The surface of the bacterial flagellar assembly factor FliW covered by this nanobody centered on a short hydrophobic helix, bordered by prolines and acidic residues.

FliW sequence: MSDEATTIEDKTIRFPGGIPGFPQLERFVLVEVAPDSPFHELRSLDDPDVAMLVTVPWLFFPDYAPEIPEEDRVELGIERPEDATVFTTVSFDPDDENALILNLLGPFVVNVAERVGRQLVLADSDYPARARVELAAT

Starting nanobody sequence: QVQLQESGGGLVQPGGSLRLSCAASGDTISGRYLGWYRQSPGKQRELVATISSGGSPFHVYSVKGRFTISRENAKNAWYLQMNSLKPEDTGVYYCHAFYGSGEKSWGQGTQVTVSS

The two are predicted to dock like this:
């Protein structure tokens, strides 16, 4: 609440033209899953049955280095690192509670101030759509 | 670019405590995610704890209840209080700072050794 410069939670984010698989769903909101959780729910305001779990990928893949294409940066109005936030979908393996699966091929990129975003497909990269990481064992 | 320097590592017996500090210079830590990662010999660097720009901490299960991450934006620094240390906590601890857009910086690392 005290960081007034970059908060995008609980406010509408627009994805002009929708996202892959949902071209009609243009309005979403990020909802915190729980206090002190690294996970958020990206929830559609246009279809209440559409929501997905997302996270900031550098938490789990600190060497992730996607390059946002210049045309996407220009269309989104991103000029500086602080202008944008990036997140990916994340899922849990129900048979391995210590493993996360992130879509590193398809990051969401959002201009924080303008609240406009796009899901990219990094087709020319070697990043996997199902990147697996085990969290540290107890 | 923000430049990061760890301090507070050392040799400690099992059950002991250490407090790691990361000092930042060249730019502010405000607006950044801050974290601590560690690397044991022969293993990849792994997440230990993070704290969001708004001050929300996250600790991995293996350290939850024993370690506490905190930040002081006014001092351009953050910390890892490590209590009840175990031999498996041995490794090089790195501080890490990044924006949600992916711009990131690493410290050089500080050695923590837990041994009798």

Every structure and outcome described here was computed, and none was verified by measurement. Numbering runs sequentially along each chain, without an antibody scheme, and target residues are labelled FliW.

At the outset, the nanobody's framework residues Y37, L47 and W106 lay against the stretch from FliW W58 to P62, with CDR2 near FliW D36 and CDR3 reaching FliW P81. Each variant was built on the best design so far, called the reference, and its substitutions were kept only if it improved on that design.

## Variant 1: positions 50 and 52

The substitutions were T to L at position 50 and S to A at position 52, both in CDR2. T50 had rested against FliW L59, while S52 had no stable partner. Incorporating the pair was predicted to reduce affinity sharply. No reliable binding arrangement emerged. Leucine may have crowded the helix, although neither change was tested alone.

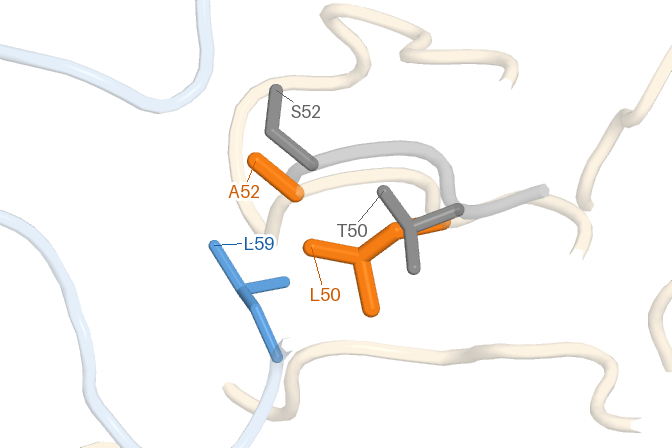
T to L at position 50 and S to A at position 52 with FliW L59, showing old side chains in gray, new ones in orange and target residues in blue. Dashes in these pictures mark polar contacts in a single prediction; the discussion ignores those that don't recur across predictions.

## Variant 2: position 98

In CDR3, F to Y at position 98 altered a ring nestled against FliW V56, W58 and L59. Owing to this substitution, the modelled interaction was severely undermined. The nanobody could not be placed with confidence, perhaps because this arrangement pressed the added hydroxyl into nonpolar surroundings.

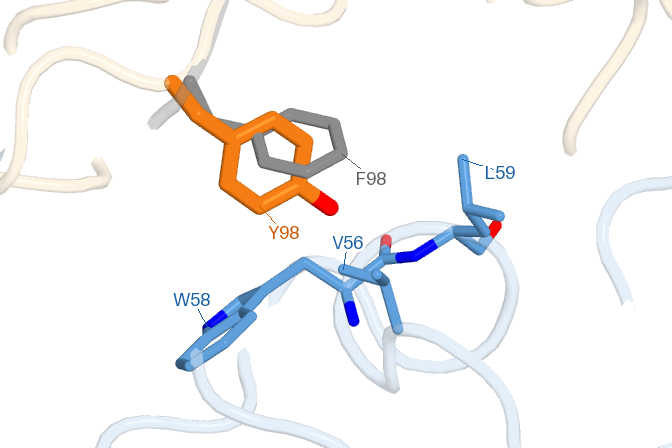
F to Y at position 98, laid onto the earlier pose, with FliW V56, W58 and L59.

## Variant 3: positions 33, 56 and 99

This variant combined Y to F at position 33 (CDR1), S to Q at position 56 (CDR2) and Y to Q at position 99 (CDR3). Y33 had touched FliW V56, S56 had grazed FliW D36, and Y99 had leaned on FliW P81 and E82. Predicted binding resembled that of the reference.

The nanobody shifted, bringing F33 against FliW S37, P38 and L59. Q56 still grazed FliW D36, and Q99 had no lasting contact. New hydrogen bonds to FliW D36 and a salt bridge from R45 to FliW D63 may have offset the losses.

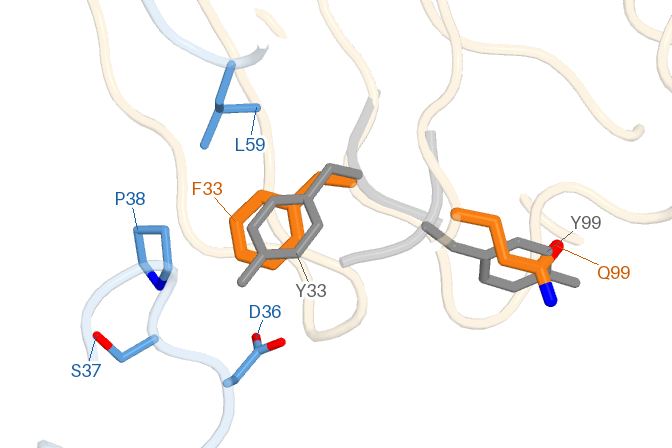
Y to F at position 33 and Y to Q at position 99, with the old binder laid onto the new pose beside FliW D36, S37, P38 and L59.

## Variant 4: positions 33 and 56

Y to V at position 33 and S to V at position 56 replaced residues that touched FliW V56 and brushed FliW D36, respectively. The variant was expected to associate far less readily than the reference. Its placement was uncertain, plausibly because valine lacked the reach of an aromatic ring at position 33.

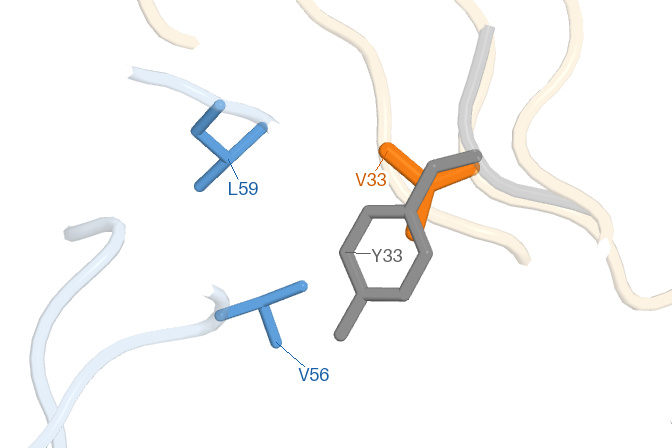
Y to V at position 33, laid onto the earlier pose, with FliW V56 and L59.

## Variant 5: position 98

F to M at position 98 put a flexible chain where the ring had met FliW V56, W58 and L59. Judged against the reference, the variant's predicted hold was looser. M98 kept FliW W58 and L59 but lost FliW V56, while S56 settled against FliW D36. Methionine probably filled the hydrophobic site less completely.

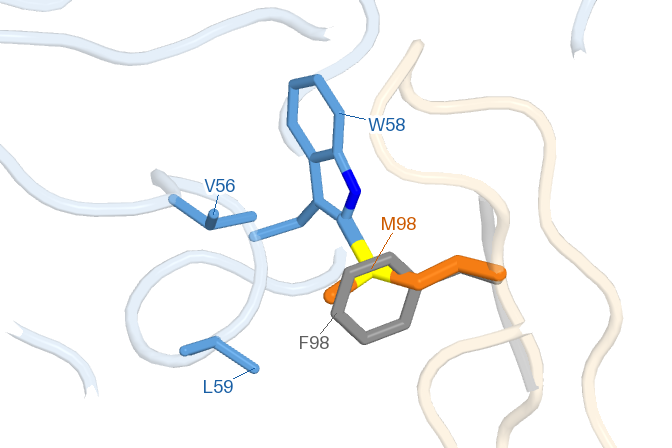
F to M at position 98 with FliW V56, W58 and L59.

## Variant 6: positions 33 and 101

Y to F at position 33, beside FliW V56, accompanied S to Y at position 101 in CDR3. S101 had fitted against FliW P81 and A84, hydrogen bonding to the backbone of each. Here the substitutions greatly lowered computed binding, and no dependable complex formed. Since F33 was tolerated in variant 3, the likelier cause was a bulky ring replacing the closely fitted serine.

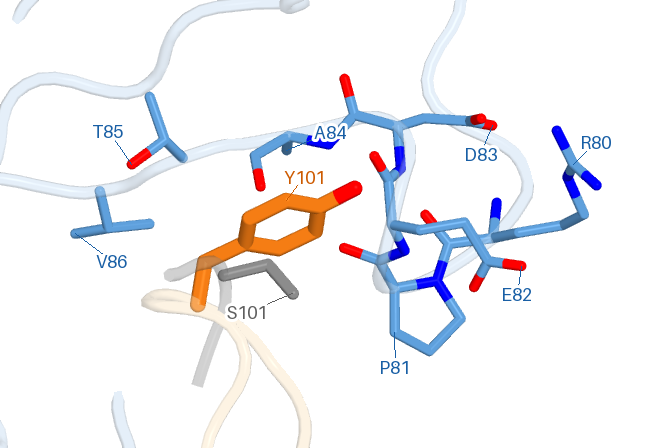
S to Y at position 101, laid onto the earlier pose, with FliW R80 through V86.

## Variant 7: position 104

K to S at position 104 shortened a CDR3 residue that had touched FliW D63 and hydrogen bonded to the backbone of FliW Y64. Incorporating it was predicted to boost affinity, and this variant became the reference. S104 had no consistent partner, so the contacts did not explain the gain.

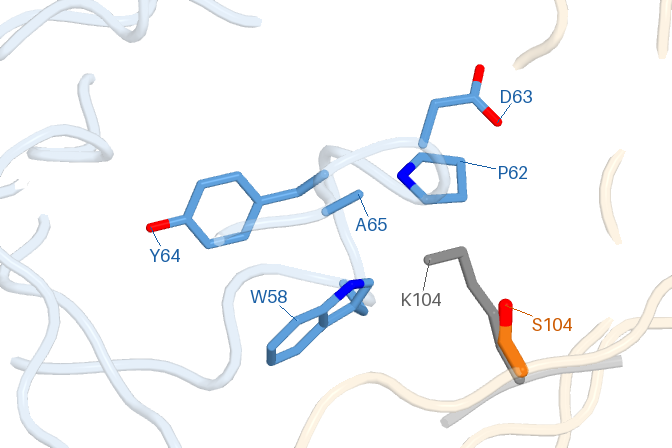
K to S at position 104 with FliW W58 and P62 through A65.

## Variant 8: positions 33, 53 and 103

The substitutions were Y to D at position 33, S to A at position 53 (CDR2) and E to S at position 103 (CDR3). The old residues had contacted FliW V56, D3 and P81, respectively. With these changes, the modelled interaction was badly weakened and had no clear geometry. A carboxylate beside hydrophobic surface was one plausible cause among the three.

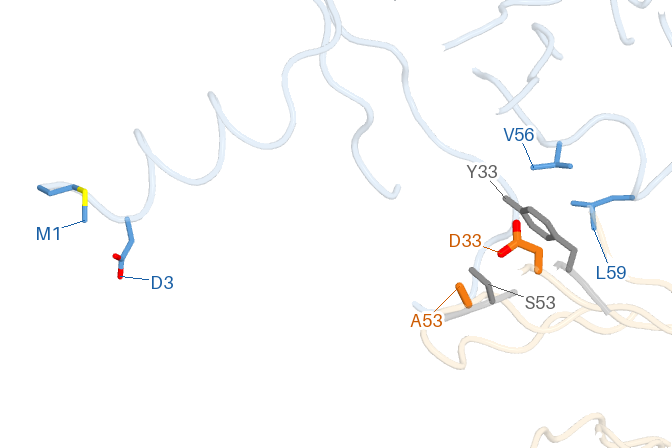
Y to D at position 33 and S to A at position 53 with FliW M1, D3, V56 and L59.

## Variant 9: position 98

F to Y at position 98, the ring against FliW V56, W58 and L59, was now made alongside S104. Predicted binding trailed far behind that of the reference. As in variant 2, no trustworthy placement appeared, suggesting that serine at position 104 did nothing to accommodate the hydroxyl.

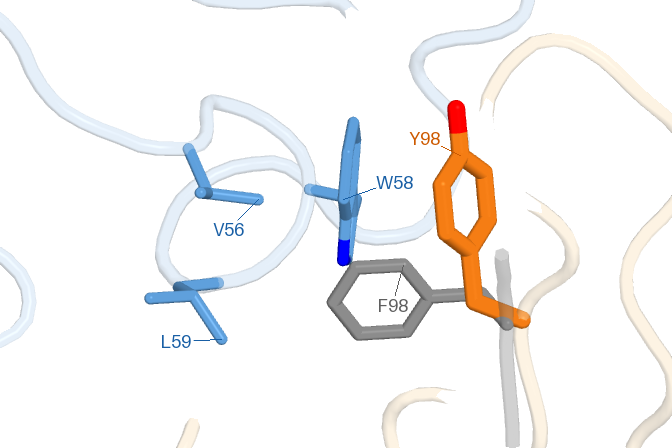
F to Y at position 98 with FliW V56, W58 and L59.

## Variant 10: position 101

S to G at position 101 removed the side chain that lay against FliW P81 and A84 and bonded to the former's backbone. The variant was expected to associate much less readily than the reference, and its contacts could not be assigned. Glycine could in principle still bond through its backbone, so the missing hydroxyl or added loop flexibility was probably responsible.

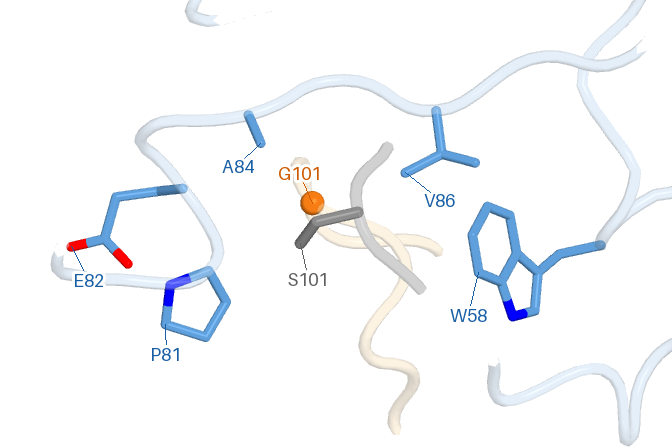
S to G at position 101 with FliW W58, P81, E82, A84 and V86.

## Variant 11: positions 33, 56 and 98

Y to S at position 33, S to V at position 56 and F to Y at position 98 came together. Both old rings had touched FliW V56, F98 had also met FliW W58 and L59, and S56 had skimmed FliW D36. Against the reference, the predicted hold was far looser, with no settled orientation. Y98 alone had been similarly costly, leaving the other effects unresolved.

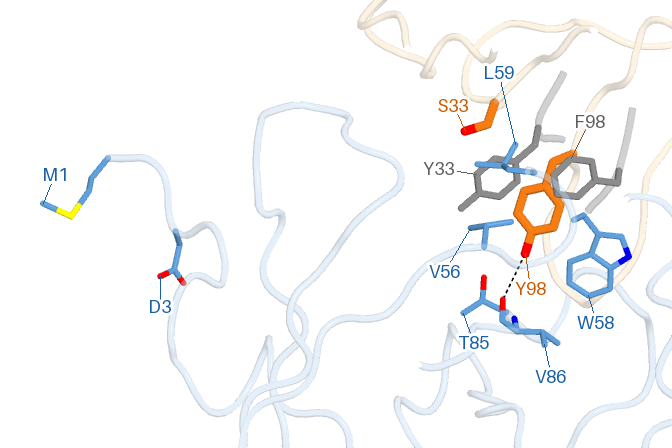
F to Y at position 98 and Y to S at position 33 with FliW residues including V56, W58 and L59.

## Variant 12: position 52

S to P at position 52 replaced a serine that, in this reference, touched FliW D3. Here the substitution kept computed binding about steady. P52 had no regular partner, and P57 left FliW D36. Framework residues E46 and E88 reached FliW A136 and T138, respectively, which may have compensated.

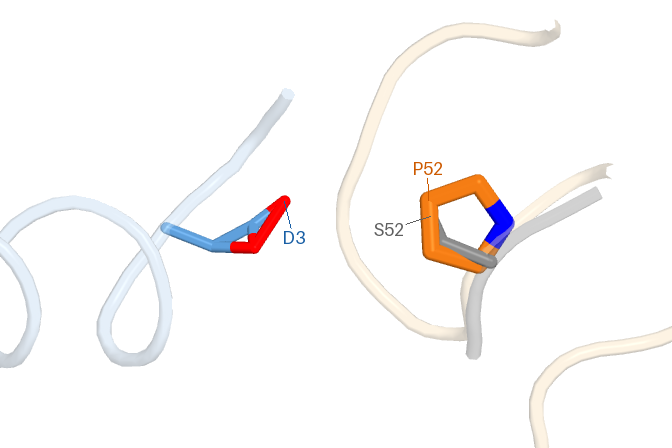
S to P at position 52 with FliW D3.

## Variant 13: positions 53 and 99

S to A at position 53 altered a contact with FliW D3, and Y to L at position 99 removed the ring against FliW P81 and E82. Incorporating both was predicted to reduce affinity.

The nanobody moved, leaving A53 at the edge of FliW D36 and L99 disengaged. Y33 traded FliW V56 for the loop from FliW D36 to P38, and H96 lost FliW P62. The new contacts apparently fell short of replacing the old.

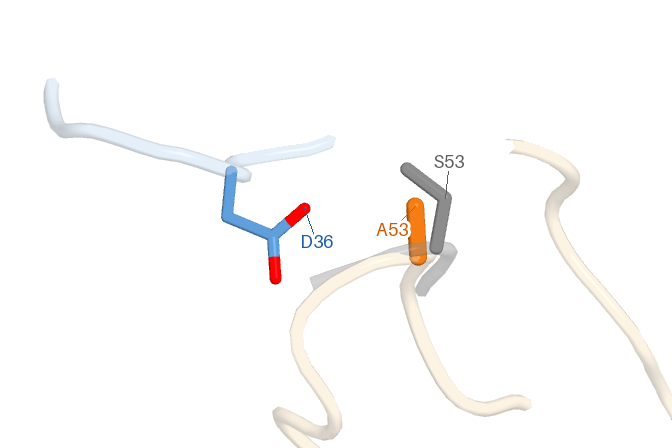
S to A at position 53, with the old binder laid onto the new pose beside FliW D36.

## Variant 14: positions 52 and 98

S to Q at position 52 was paired with F to M at position 98. S52 had touched FliW D3, and F98 had covered FliW V56, W58 and L59. The modelled interaction was severely undermined, leaving no credible arrangement. M98 had already been unfavorable in variant 5, and the longer glutamine may have added to the cost.

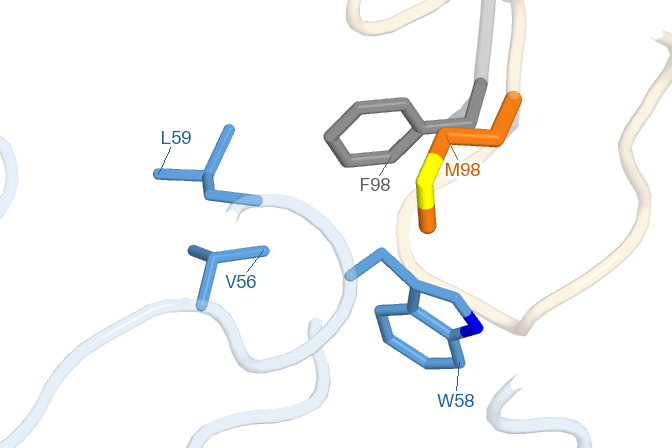
F to M at position 98 with FliW V56, W58 and L59.

## Variant 15: positions 58, 98 and 104

This variant carried F to L at position 58 (CDR2), F to Y at position 98 and the reversion S to K at position 104. F58 had rested on FliW P38 and F98 on FliW V56, W58 and L59, while S104 lacked a partner. Predicted binding surpassed that of the reference, and all three substitutions were carried forward.

In a shifted pose, L58 met FliW F60 and L135, Y98 touched FliW V56 and W58, and K104 lay against FliW W58. Y33 moved onto FliW P38, and S52 hydrogen bonded to FliW D36. The sequence differed from variant 2 only by L58, so leucine probably favored an orientation that could accommodate Y98.

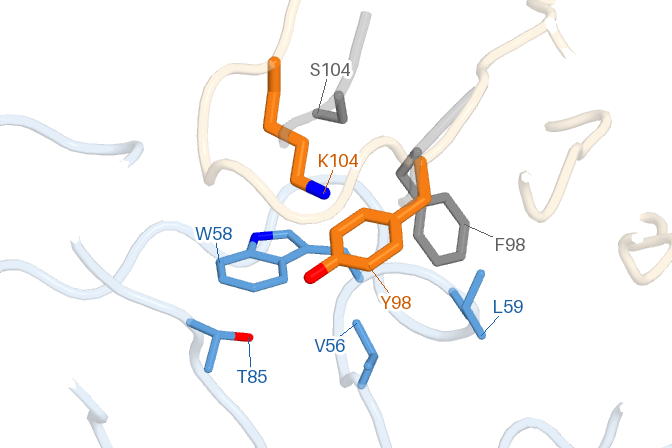
F to Y at position 98 and S to K at position 104, with the old binder laid onto the new pose beside FliW V56, W58, L59 and T85.

## Variant 16: position 52

S to A at position 52 removed a hydroxyl bonded to FliW D36. The variant was expected to associate about as readily as the reference and was not retained. A52 still touched FliW D36. Although S53 also lost its bond to that aspartate, G55 and S56 formed new ones, suggesting that neighboring donors could stand in for one another.

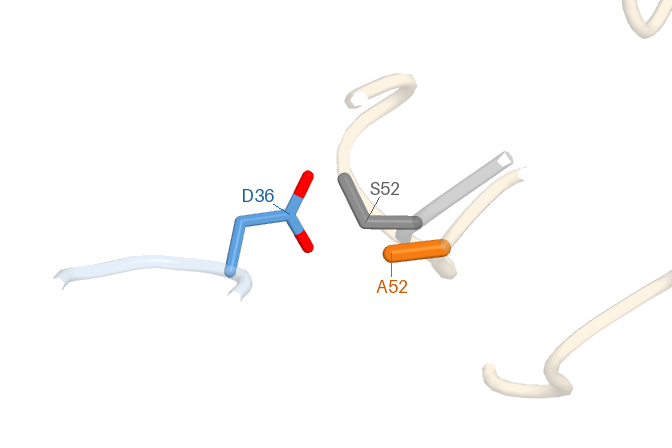
S to A at position 52 with FliW D36.

## Variant 17: positions 33 and 98

Y to W at position 33 and Y to W at position 98 enlarged two aromatic side chains. Y33 had bonded to the backbone of FliW D36 and touched FliW P38 and L59, while Y98 had met FliW V56 and W58. Judged against the reference, the predicted hold was firmer, and both substitutions were kept.

W33 spread across FliW S37, P38 and L59, W98 lay against FliW W58 and P62, and S56 gained a hydrogen bond to FliW D36. Broad indole rings suit proline and other nonpolar surfaces, which may explain the gain, but neither tryptophan was tested alone.

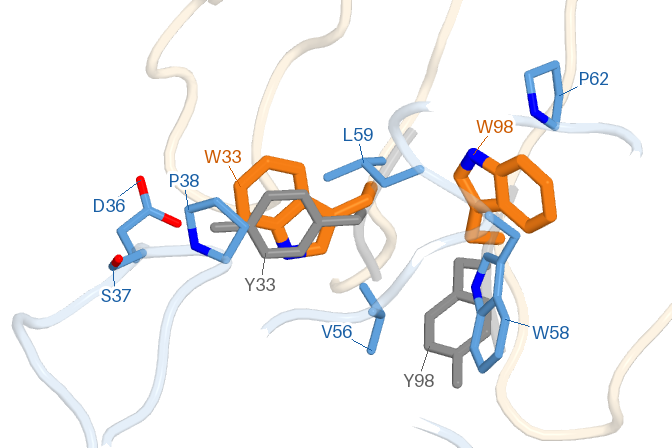
Y to W at positions 33 and 98 with FliW D36, S37, P38, V56, W58, L59 and P62.

## The resulting design

Variant 17 was the best overall, with predicted binding far better than at the start. Its net substitutions were Y to W at position 33, F to L at position 58 and F to W at position 98.

Final nanobody sequence: QVQLQESGGGLVQPGGSLRLSCAASGDTISGRWLGWYRQSPGKQRELVATISSGGSPLHVYSVKGRFTISRENAKNAWYLQMNSLKPEDTGVYYCHAWYGSGEKSWGQGTQVTVSS

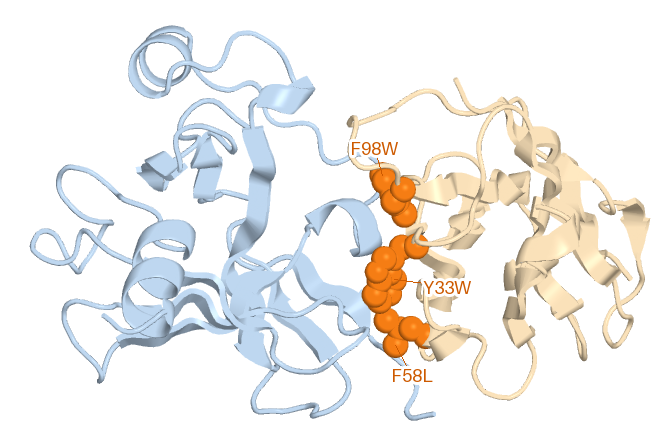
The final complex, with FliW in pale blue, the nanobody in pale orange and side chains that differ from the start as orange spheres.

The predictions favored hydrophobic coverage of the FliW helix from W58 to F60 and the nearby prolines: large aromatics at nanobody positions 33 and 98, together with leucine at 58 and support from Y37, L47, T50 and W106. Polar contacts lined this core, with small CDR2 donors around FliW D36, R45 paired with FliW D63, and the backbones of H59 and Y61 bonded to FliW A136 and E134.

The predictions disfavored replacing S101 or placing methionine at 98, at least in the earlier pose, and disfavored Y98 while F58 remained. Small or charged residues at 33 and leucine at 50 also fared poorly, though only tested in combinations. Position 52 was more forgiving, accepting proline or alanine as single substitutions with little predicted change.